Scientist: A bare tryptophan on a target helix is a tempting thing to build an antibody around. What are we looking at?

Colleague: A DUF7693 domain-containing protein from Gammaproteobacteria, whose site offers two helical stretches and nearby loops. Every verdict on binding here, like every structure, is computed rather than measured.

Target: MPCVSSREAWQCLRDAALGILALDIVARLPDGQIEVHVDGWSLSLLLDGEGLACCTGCQSPDGRQADLEQWHRYGTNPVDHLSIWERDRIEQLLKPIPIPL

Scientist: And here is the parent we start from, numbered sequentially along each chain.

Starting antibody, heavy then light: VH: QVQLKESGPGLVAPSQSLSITCTVSGFSLTDNFVHWVRQPPGKGLEWLGMMLDSGSTGYNSALKSRLSISKDNSKSQVFLKMNSLQTDDTAMYYCASDYYDDYRGMDYWGQGTSVTVSS VL: DIVMTQSPSSLAMSVGQKVTMNCKSSQSLLSFKGDKNLLAWYQQKPGQSPKLLIYFASTRESGVPDRFIGSGSGTDFTLTISSVEAEDLADYFCQQDYPAPYTFGGGTKVEIK

The predicted pose of the binder on its target:
Amino acid sequence: MPCVSSREAWQCLRDAALGILALDIVARLPDGQIEVHVDGWSLSLLLDGEGLACCTGCQSPDGRQADLEQWHRYGTNPVDHLSIWERDRIEQLLKPIPIPL
Amino acid sequence: QVQLKESGPGLVAPSQSLSITCTVSGFSLTDNFVHWVRQPPGKGLEWLGMMLDSGSTGYNSALKSRLSISKDNSKSQVFLKMNSLQTDDTAMYYCASDYYDDYRGMDYWGQGTSVTVSS
Amino acid sequence: DIVMTQSPSSLAMSVGQKVTMNCKSSQSLLSFKGDKNLLAWYQQKPGQSPKLLIYFASTRESGVPDRFIGSGSGTDFTLTISSVEAEDLADYFCQQDYPAPYTFGGGTKVEIK
């Protein structure tokens, strides 16, 4: 079965960065991964000390999947297609909400 | 050479639907965004919504229950539909292009099509 | 949604004078990396479609004369015409340029007296 292409996952993230699709944070994991939902997609995003590093895996609304192994074999992670502006926006959306006084 | 041209009905009765076609040339709808913007006579610009290269659509929050944007990539056409028109929907309606990788805003505009809502 | 507020609503200037108009956003338009403001300015001459003038708050679109100067950061932005010409008679709109939904300011009408 064909897996999710790097470009499909990139377009999903790009459309979220533009504010067209909502990005909902589902979980924050201790290893720096953040699980998100975007328009029926599920994606795992790795944040490190320099920002958004990669997408470690995803599932499309129709149940197709991909992870680092599939994308690494073909040389491109979905995050690598994001512009610096799109990465900036995704990183902003992933920031914790400040706690009010 | 990038061009956009709007084609619409001109006059529409209240409570009816508006359909406008934006025909584009000089770029592919799979590589560009198309925005819809309107301007009531003597007033400012109002963003209505957009069609992304991916096929995703976004809408003005106040109007989204009445708006629908679609496209036909093979015909190079983007369509705006607006339901339940009232007289204050009278405006010039524009389509405009936006090159997704530059973030420069709406760099090419159609000439606009005038829509009057009157009984 | 980000609200864009422009002032003044209109002004009249003689040729050669400096024109200044303001745009304020309800939220910061500065990118997370802090290096760009995601604001555009449009010029609309009588009877014409809008034309992109300035993007990233201060970068002139190709073919835009040097007299058009965009400045400001965060929530407060300014368009200046350093020495206005008769052809600059137009309405000027700011727009929050990223992310969607996009929003325009109410506009500033520049007239030549």

Scientist: That tryptophan is Trp85. I need a binder at least as good as the parent. Does the light Leu38Phe variant, in the first light CDR, clear that bar?

Colleague: Yes, it is predicted to surpass it plainly. Leu38 has no steady contact with the target, whereas Phe38 packs against target Trp85. The likely reason is that a larger, aromatic side chain suits that indole. Phe38 is carried forward into the new parent.

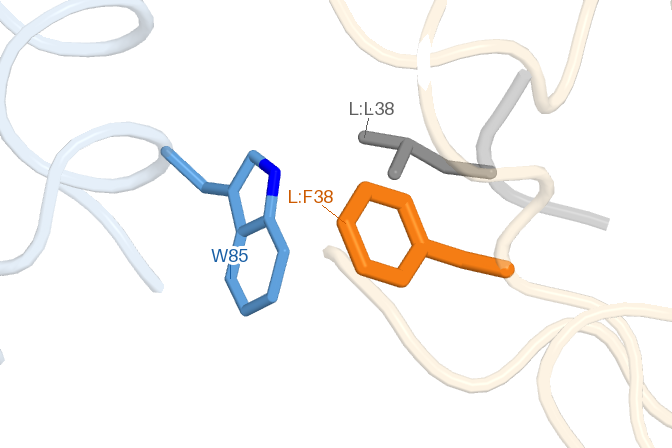
Light Leu38Phe, old side chain gray and new one orange, with target Trp85 in blue. Only one of the repeated predictions is pictured each time, with dashes for its possible hydrogen bonds; some don't hold up in repeat predictions, and the text doesn't count them.

Scientist: Next, two replacements together: heavy Ser54Asp in the second heavy CDR and light Tyr98Glu in the third light CDR. Do they strengthen or weaken the complex with the target?

Colleague: They weaken it, by a large predicted margin. In the parent, Ser54 packs on target Gln11 and hydrogen-bonds to Asp15, while Tyr98 packs on Ala17 and Leu18 and its side chain hydrogen-bonds to the Ala17 backbone. The variant's modelled placement is too uncertain to read new contacts. Adding acid near Asp15 may hurt, as may losing the tyrosine ring, but the pair can't be separated. The parent stays.

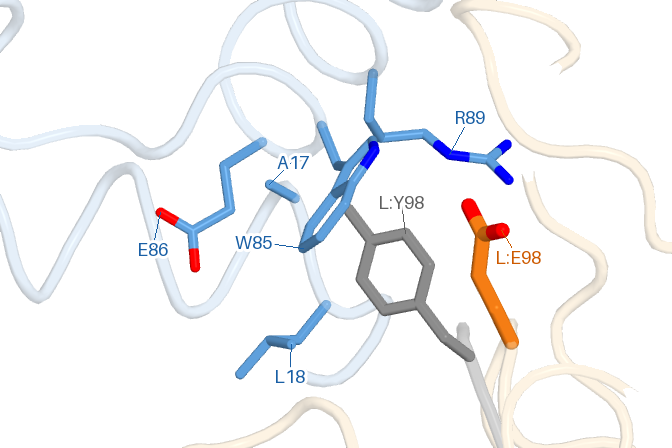
Light Tyr98Glu, the variant laid onto the earlier design's pose, with target Ala17, Leu18, Trp85, Glu86 and Arg89.

Scientist: Could you give me your verdict on heavy Thr57Ile, in the second CDR, with heavy Tyr103Asn, in the third: a help, a hindrance, or neither for binding the target?

Colleague: A hindrance, and a large one by prediction. Thr57 only grazes target Ile20, but Tyr103 packs on Trp85 and Glu86 and hydrogen-bonds to Glu86. No trustworthy arrangement emerges for the variant. Asparagine has no aromatic ring to offer Trp85, which may matter, though isoleucine's share is unknown. The parent is unchanged.

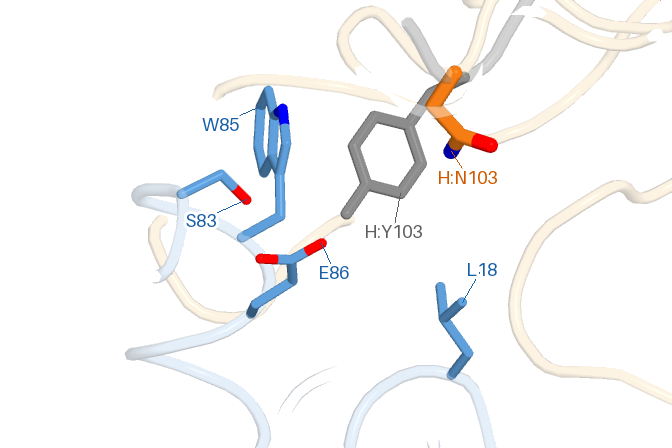
Heavy Tyr103Asn, with target Leu18, Ser83, Trp85 and Glu86.

Scientist: Would you expect light Pro99Glu, in the third light CDR, to loosen this binder's hold on the target?

Colleague: Yes, the predicted hold loosens greatly. Pro99 makes only light contact with target Ala17, Leu18, Gly19 and Arg89, and the model can't place Glu99 reliably. A charged side chain probably sits poorly beside Ala17 and Leu18, even with Arg89 close by. The replacement is dropped.

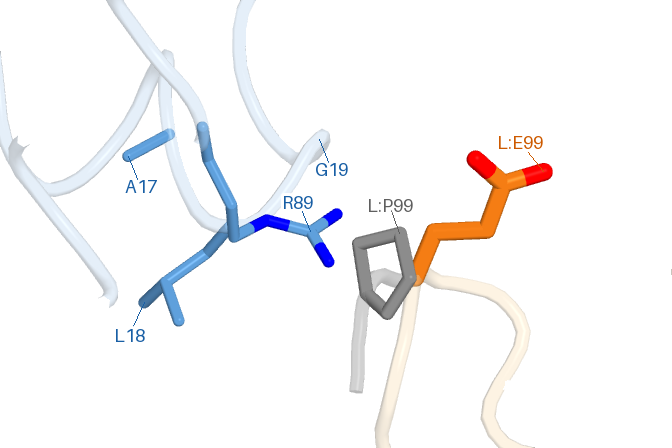
Light Pro99Glu, with target Ala17, Leu18, Gly19 and Arg89.

Scientist: What is the expected binding outcome of heavy Tyr100Phe, in the third heavy CDR?

Colleague: Probably unchanged binding. Tyr100 has no steady contact in this parent, while Phe100 packs on target Trp10. Light Lys33 and Asp35 also gain packing, on Ile84 and Trp85 respectively, but heavy Asp31 loses a salt bridge with Arg7. Those gains and that loss may offset each other. The parent keeps Tyr100.

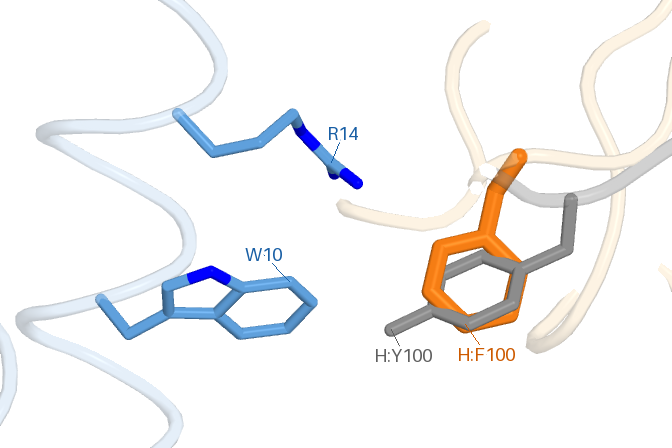
Heavy Tyr100Phe, with target Trp10 and Arg14.

Scientist: I need a binder at least as good as the parent. Does the variant with heavy Ser54Thr, in the second CDR, and heavy Asp102Ser, in the third, clear that bar?

Colleague: Yes, it is predicted to surpass it plainly. Ser54 packs on target Gln11 and hydrogen-bonds to Asp15; Thr54 gives up that bond and packs on Trp10 and Gln11. Asp102 has no steady contact, and Ser102 just brushes Trp85. Elsewhere, heavy Leu52 trades Asp15 for Leu18, light Phe32 gains a backbone hydrogen bond to Asp88 and packing on Glu91, and heavy Asp31 and Met50 lose their contacts with Arg7 and Ile20. Threonine's extra methyl may help against Trp10, but the two replacements arrive together, so neither earns the credit alone. Both are carried forward.

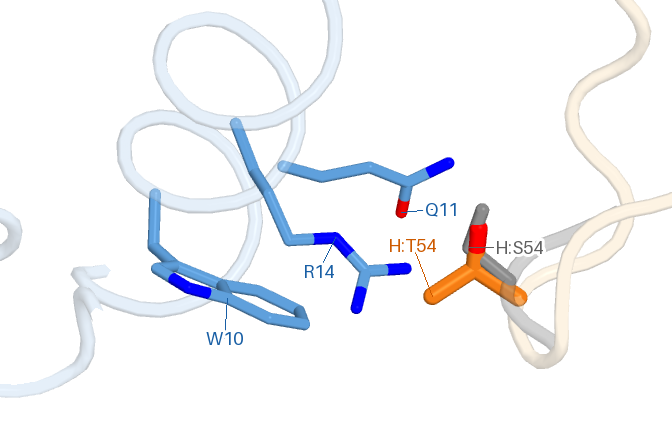
Heavy Ser54Thr, the old binder laid onto the new pose, with target Trp10, Gln11 and Arg14.

Scientist: Does heavy Tyr103Arg strengthen or weaken the complex with the target?

Colleague: It weakens it, and the predicted drop is large. Tyr103 packs on target Leu18, Trp85 and Glu86 and hydrogen-bonds to Glu86; Arg103 keeps only the Trp85 packing. Opposite charge might seem to suit Glu86, yet no salt bridge appears, so the lost contacts probably go uncompensated. Tyr103 stays in the parent.

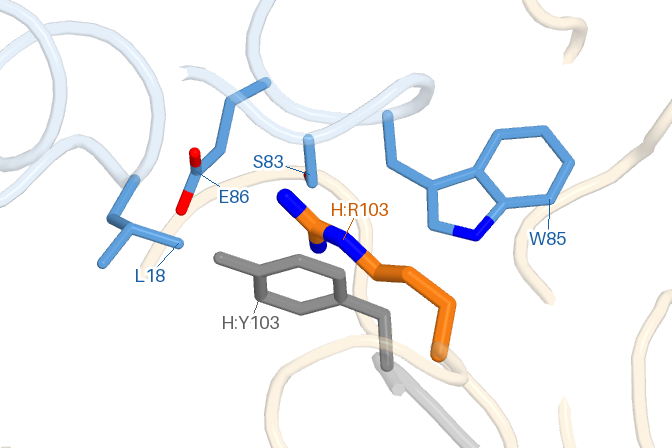
Heavy Tyr103Arg, with target Leu18, Ser83, Trp85 and Glu86.

Scientist: Could you give me your verdict on heavy Ser56Val, in the second heavy CDR: a help, a hindrance, or neither?

Colleague: A hindrance, again large by prediction. Ser56 hydrogen-bonds to target Gln11 and Asp15. Val56 packs on Leu21 instead, and although Met50 regains Ile20, Thr54 loses Trp10. Valine's side chain can't hydrogen-bond, which probably leaves those polar partners unsatisfied. The parent stands.

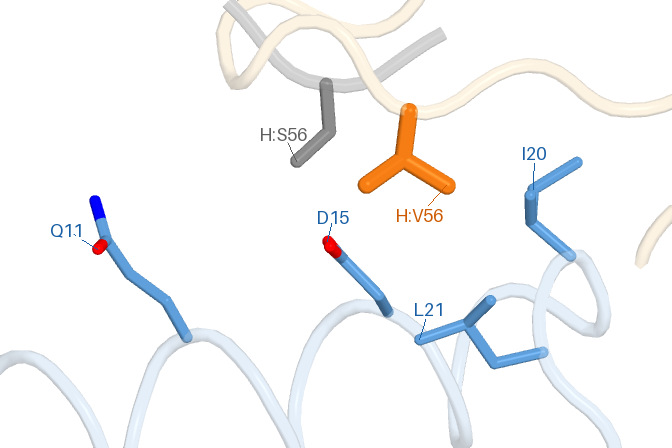
Heavy Ser56Val, with target Gln11, Asp15, Ile20 and Leu21.

Scientist: Would you expect light Phe32His, in the first light CDR, to loosen this binder's hold on the target?

Colleague: No, the predicted hold is essentially unchanged. Both residues pack on target Asp88, Glu91, Gln92 and Lys95, and both make a backbone hydrogen bond to Asp88. Histidine is also a flat aromatic ring, which may be why it substitutes so evenly. With no gain, the parent keeps Phe32.

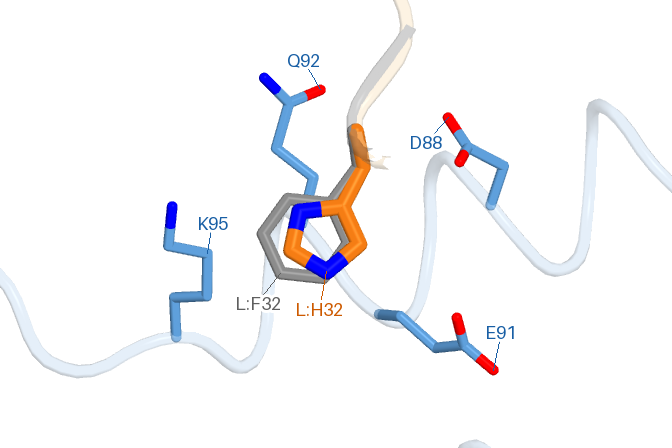
Light Phe32His, with target Asp88, Glu91, Gln92 and Lys95.

Scientist: What is the expected binding outcome of heavy Thr54Ser combined with light Tyr102Leu, in the third light CDR?

Colleague: Probably much diminished binding. Thr54 packs on target Trp10 and Gln11; Ser54 swaps that for a hydrogen bond to Asp15. Light Tyr102 barely meets Leu18, and Leu102 has no steady contact. Heavy Met50 even gains packing on Ile20. These modest shifts don't explain so large a drop, nor show which replacement causes it. Neither is kept.

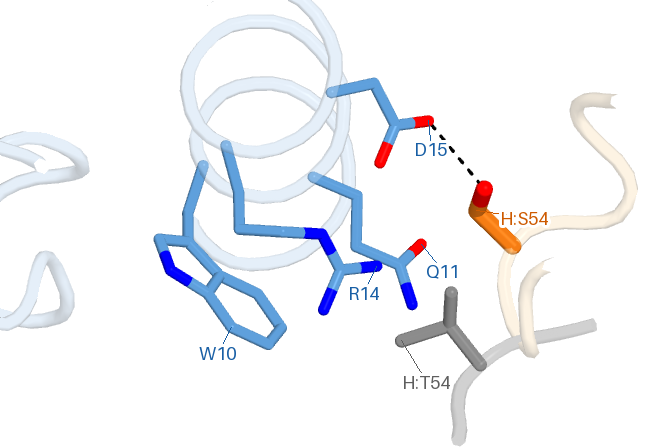
Heavy Thr54Ser, with target Trp10, Gln11, Arg14 and Asp15.

Scientist: I need a binder at least as good as the parent. Does the heavy Thr57Phe variant, in the second heavy CDR, clear that bar?

Colleague: No, it is predicted to fall far short. Thr57 has only a faint contact with target Ile20, and the model finds no dependable position for Phe57. The ring may simply be too big for this spot, though the contacts can't confirm it. The parent keeps Thr57.

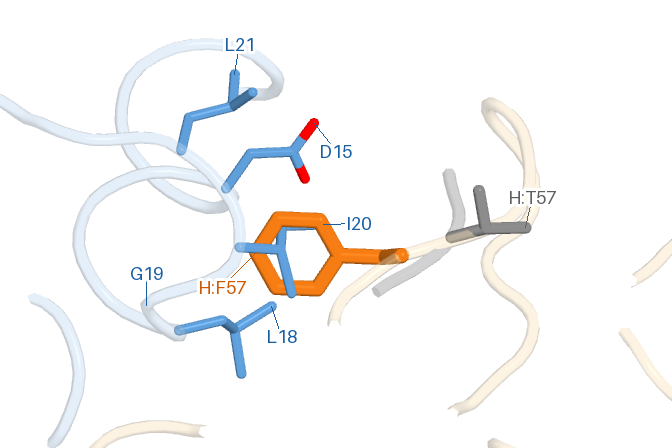
Heavy Thr57Phe, the variant laid onto the earlier design's pose, with target Asp15, Leu18, Gly19, Ile20 and Leu21.

Scientist: Does heavy Leu52Trp, also in the second heavy CDR, strengthen or weaken the complex with the target?

Colleague: It weakens it, with another large predicted loss. Leu52 packs on target Leu18 and Ile20, while Trp52 comes out with no settled contacts. Both side chains are hydrophobic, so size is the likelier problem. Leu52 remains.

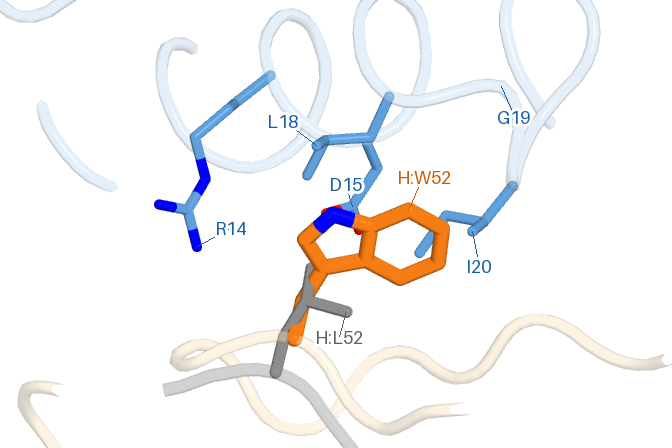
Heavy Leu52Trp, the variant laid onto the earlier design's pose, with target Arg14, Asp15, Leu18, Gly19 and Ile20.

Scientist: Could you give me your verdict on heavy Tyr103Lys: a help, a hindrance, or neither?

Colleague: A hindrance, plain by prediction but milder than arginine against the same parent. Lys103 keeps packing on target Trp85 but loses Leu18 and both contacts with Glu86. Light Tyr98 gains a hydrogen bond to Asp88, which evidently doesn't make up the difference. As with arginine, a positive charge seems a poor stand-in for the tyrosine ring. The parent is unchanged.

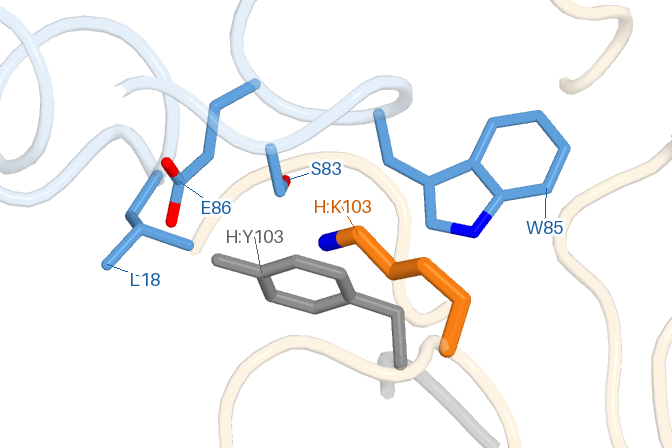
Heavy Tyr103Lys, with target Leu18, Ser83, Trp85 and Glu86.

Scientist: Would you expect light Gly34Leu, in the first light CDR, to loosen this binder's hold on the target?

Colleague: No, it is predicted to tighten it plainly. Gly34 has no steady contact, while Leu34 packs on target Ile84, Trp85 and Asp88. Light Phe32 gives up its packing on Asp88. The gain probably comes from placing a hydrophobic side chain against Ile84 and Trp85. Leu34 joins the parent.

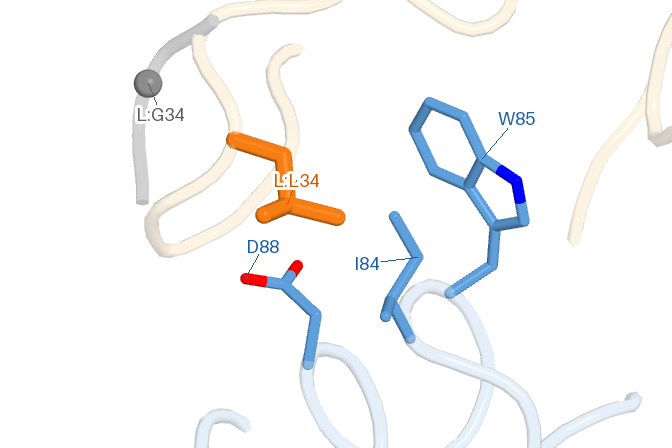
Light Gly34Leu, the old binder laid onto the new pose, with target Ile84, Trp85 and Asp88.

Scientist: What is the expected binding outcome of heavy Tyr103Arg together with light Phe32Tyr?

Colleague: Probably diminished binding, by a plain margin. Arg103 again keeps only target Trp85, losing Leu18 and Glu86. Phe32 packs on Glu91, Gln92 and Lys95 with a backbone hydrogen bond to Asp88; Tyr32 merely skims Asp88 and Gln92. Light Ser31 gains a hydrogen bond to Asp88, while light Tyr98 loses Ala17. Arginine's earlier failure alone makes it a likely contributor, but tyrosine's share is open. Both are dropped.

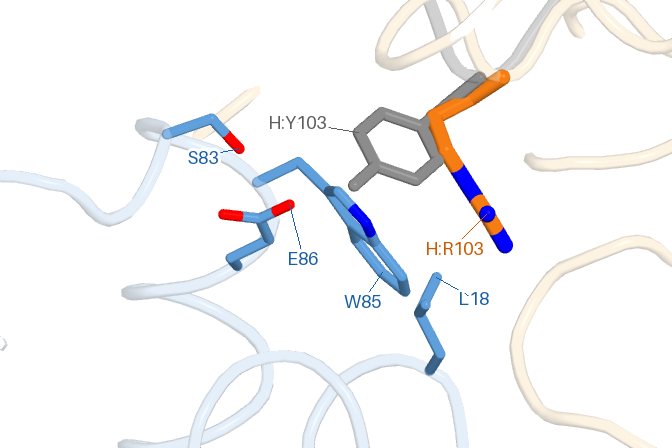
Heavy Tyr103Arg, with target Leu18, Ser83, Trp85 and Glu86.

Scientist: I need a binder at least as good as the parent. Does the variant with light Phe32Tyr and light Leu34Ile clear that bar?

Colleague: No, it is predicted to fall far short. Tyr32 only skims target Gln92 and Lys95, losing Glu91 and the backbone hydrogen bond to Asp88. Ile34 keeps Ile84 and Trp85 but loses Asp88. Ser31 and Lys33 of the light chain pick up contacts with Asp88, without rescuing the prediction. The lost contacts may contribute, but the two effects can't be separated. The parent stands.

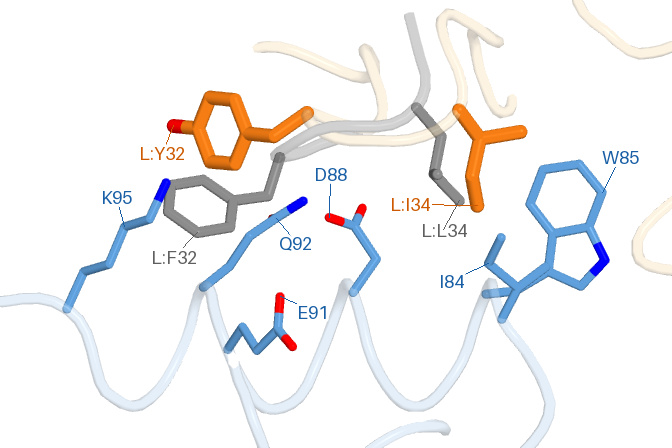
Light Phe32Tyr and Leu34Ile, with target Ile84, Trp85, Asp88, Glu91, Gln92 and Lys95.

Scientist: Which design is best overall, then?

Colleague: The parent with light Leu38Phe and Gly34Leu and heavy Ser54Thr and Asp102Ser. It is predicted to be far better than the start.

Best design, heavy then light: VH: QVQLKESGPGLVAPSQSLSITCTVSGFSLTDNFVHWVRQPPGKGLEWLGMMLDTGSTGYNSALKSRLSISKDNSKSQVFLKMNSLQTDDTAMYYCASDYYDSYRGMDYWGQGTSVTVSS VL: DIVMTQSPSSLAMSVGQKVTMNCKSSQSLLSFKLDKNFLAWYQQKPGQSPKLLIYFASTRESGVPDRFIGSGSGTDFTLTISSVEAEDLADYFCQQDYPAPYTFGGGTKVEIK

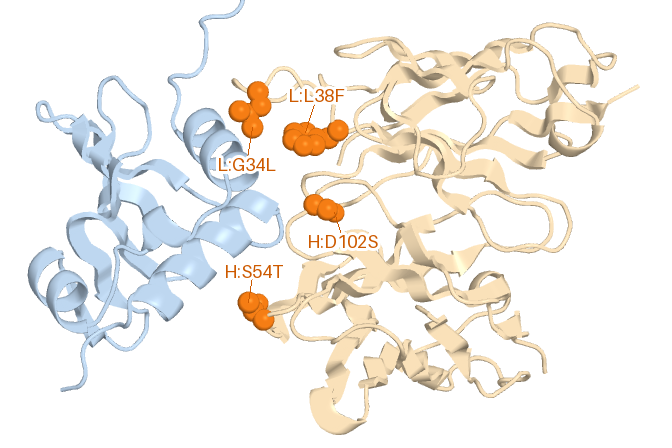
The whole complex, target pale blue and binder pale orange, with side chains that differ from the start as orange spheres.

Scientist: So what does this target want from a binder?

Colleague: The predictions favor surrounding target Trp85 with hydrophobic and aromatic side chains: light Phe38 and Leu34, each supported by its own trial, alongside light Phe56. Heavy position 103 wants tyrosine, which also reaches Leu18 and Glu86; lysine and arginine each do worse alone. Heavy Leu52 suits Leu18 and Ile20, where tryptophan fails. Heavy Ser56 should stay able to hydrogen-bond with Gln11 and Asp15, and heavy Thr57 should not become phenylalanine.

On the light chain, position 32 accepts phenylalanine or histidine, while tyrosine is doubtful, having been tried only in company. Keep Pro99 rather than glutamate. Tyr98 looks valuable for its contacts with Ala17, Leu18 and Arg89, though its glutamate swap was never isolated. Threonine at heavy 54 and serine at heavy 102 are favored as a pair, not proven singly. Charge seems useful where it finds a partner, as heavy Asp53 does with Arg14 and light Lys33 with Glu91, but those two positions remain untested.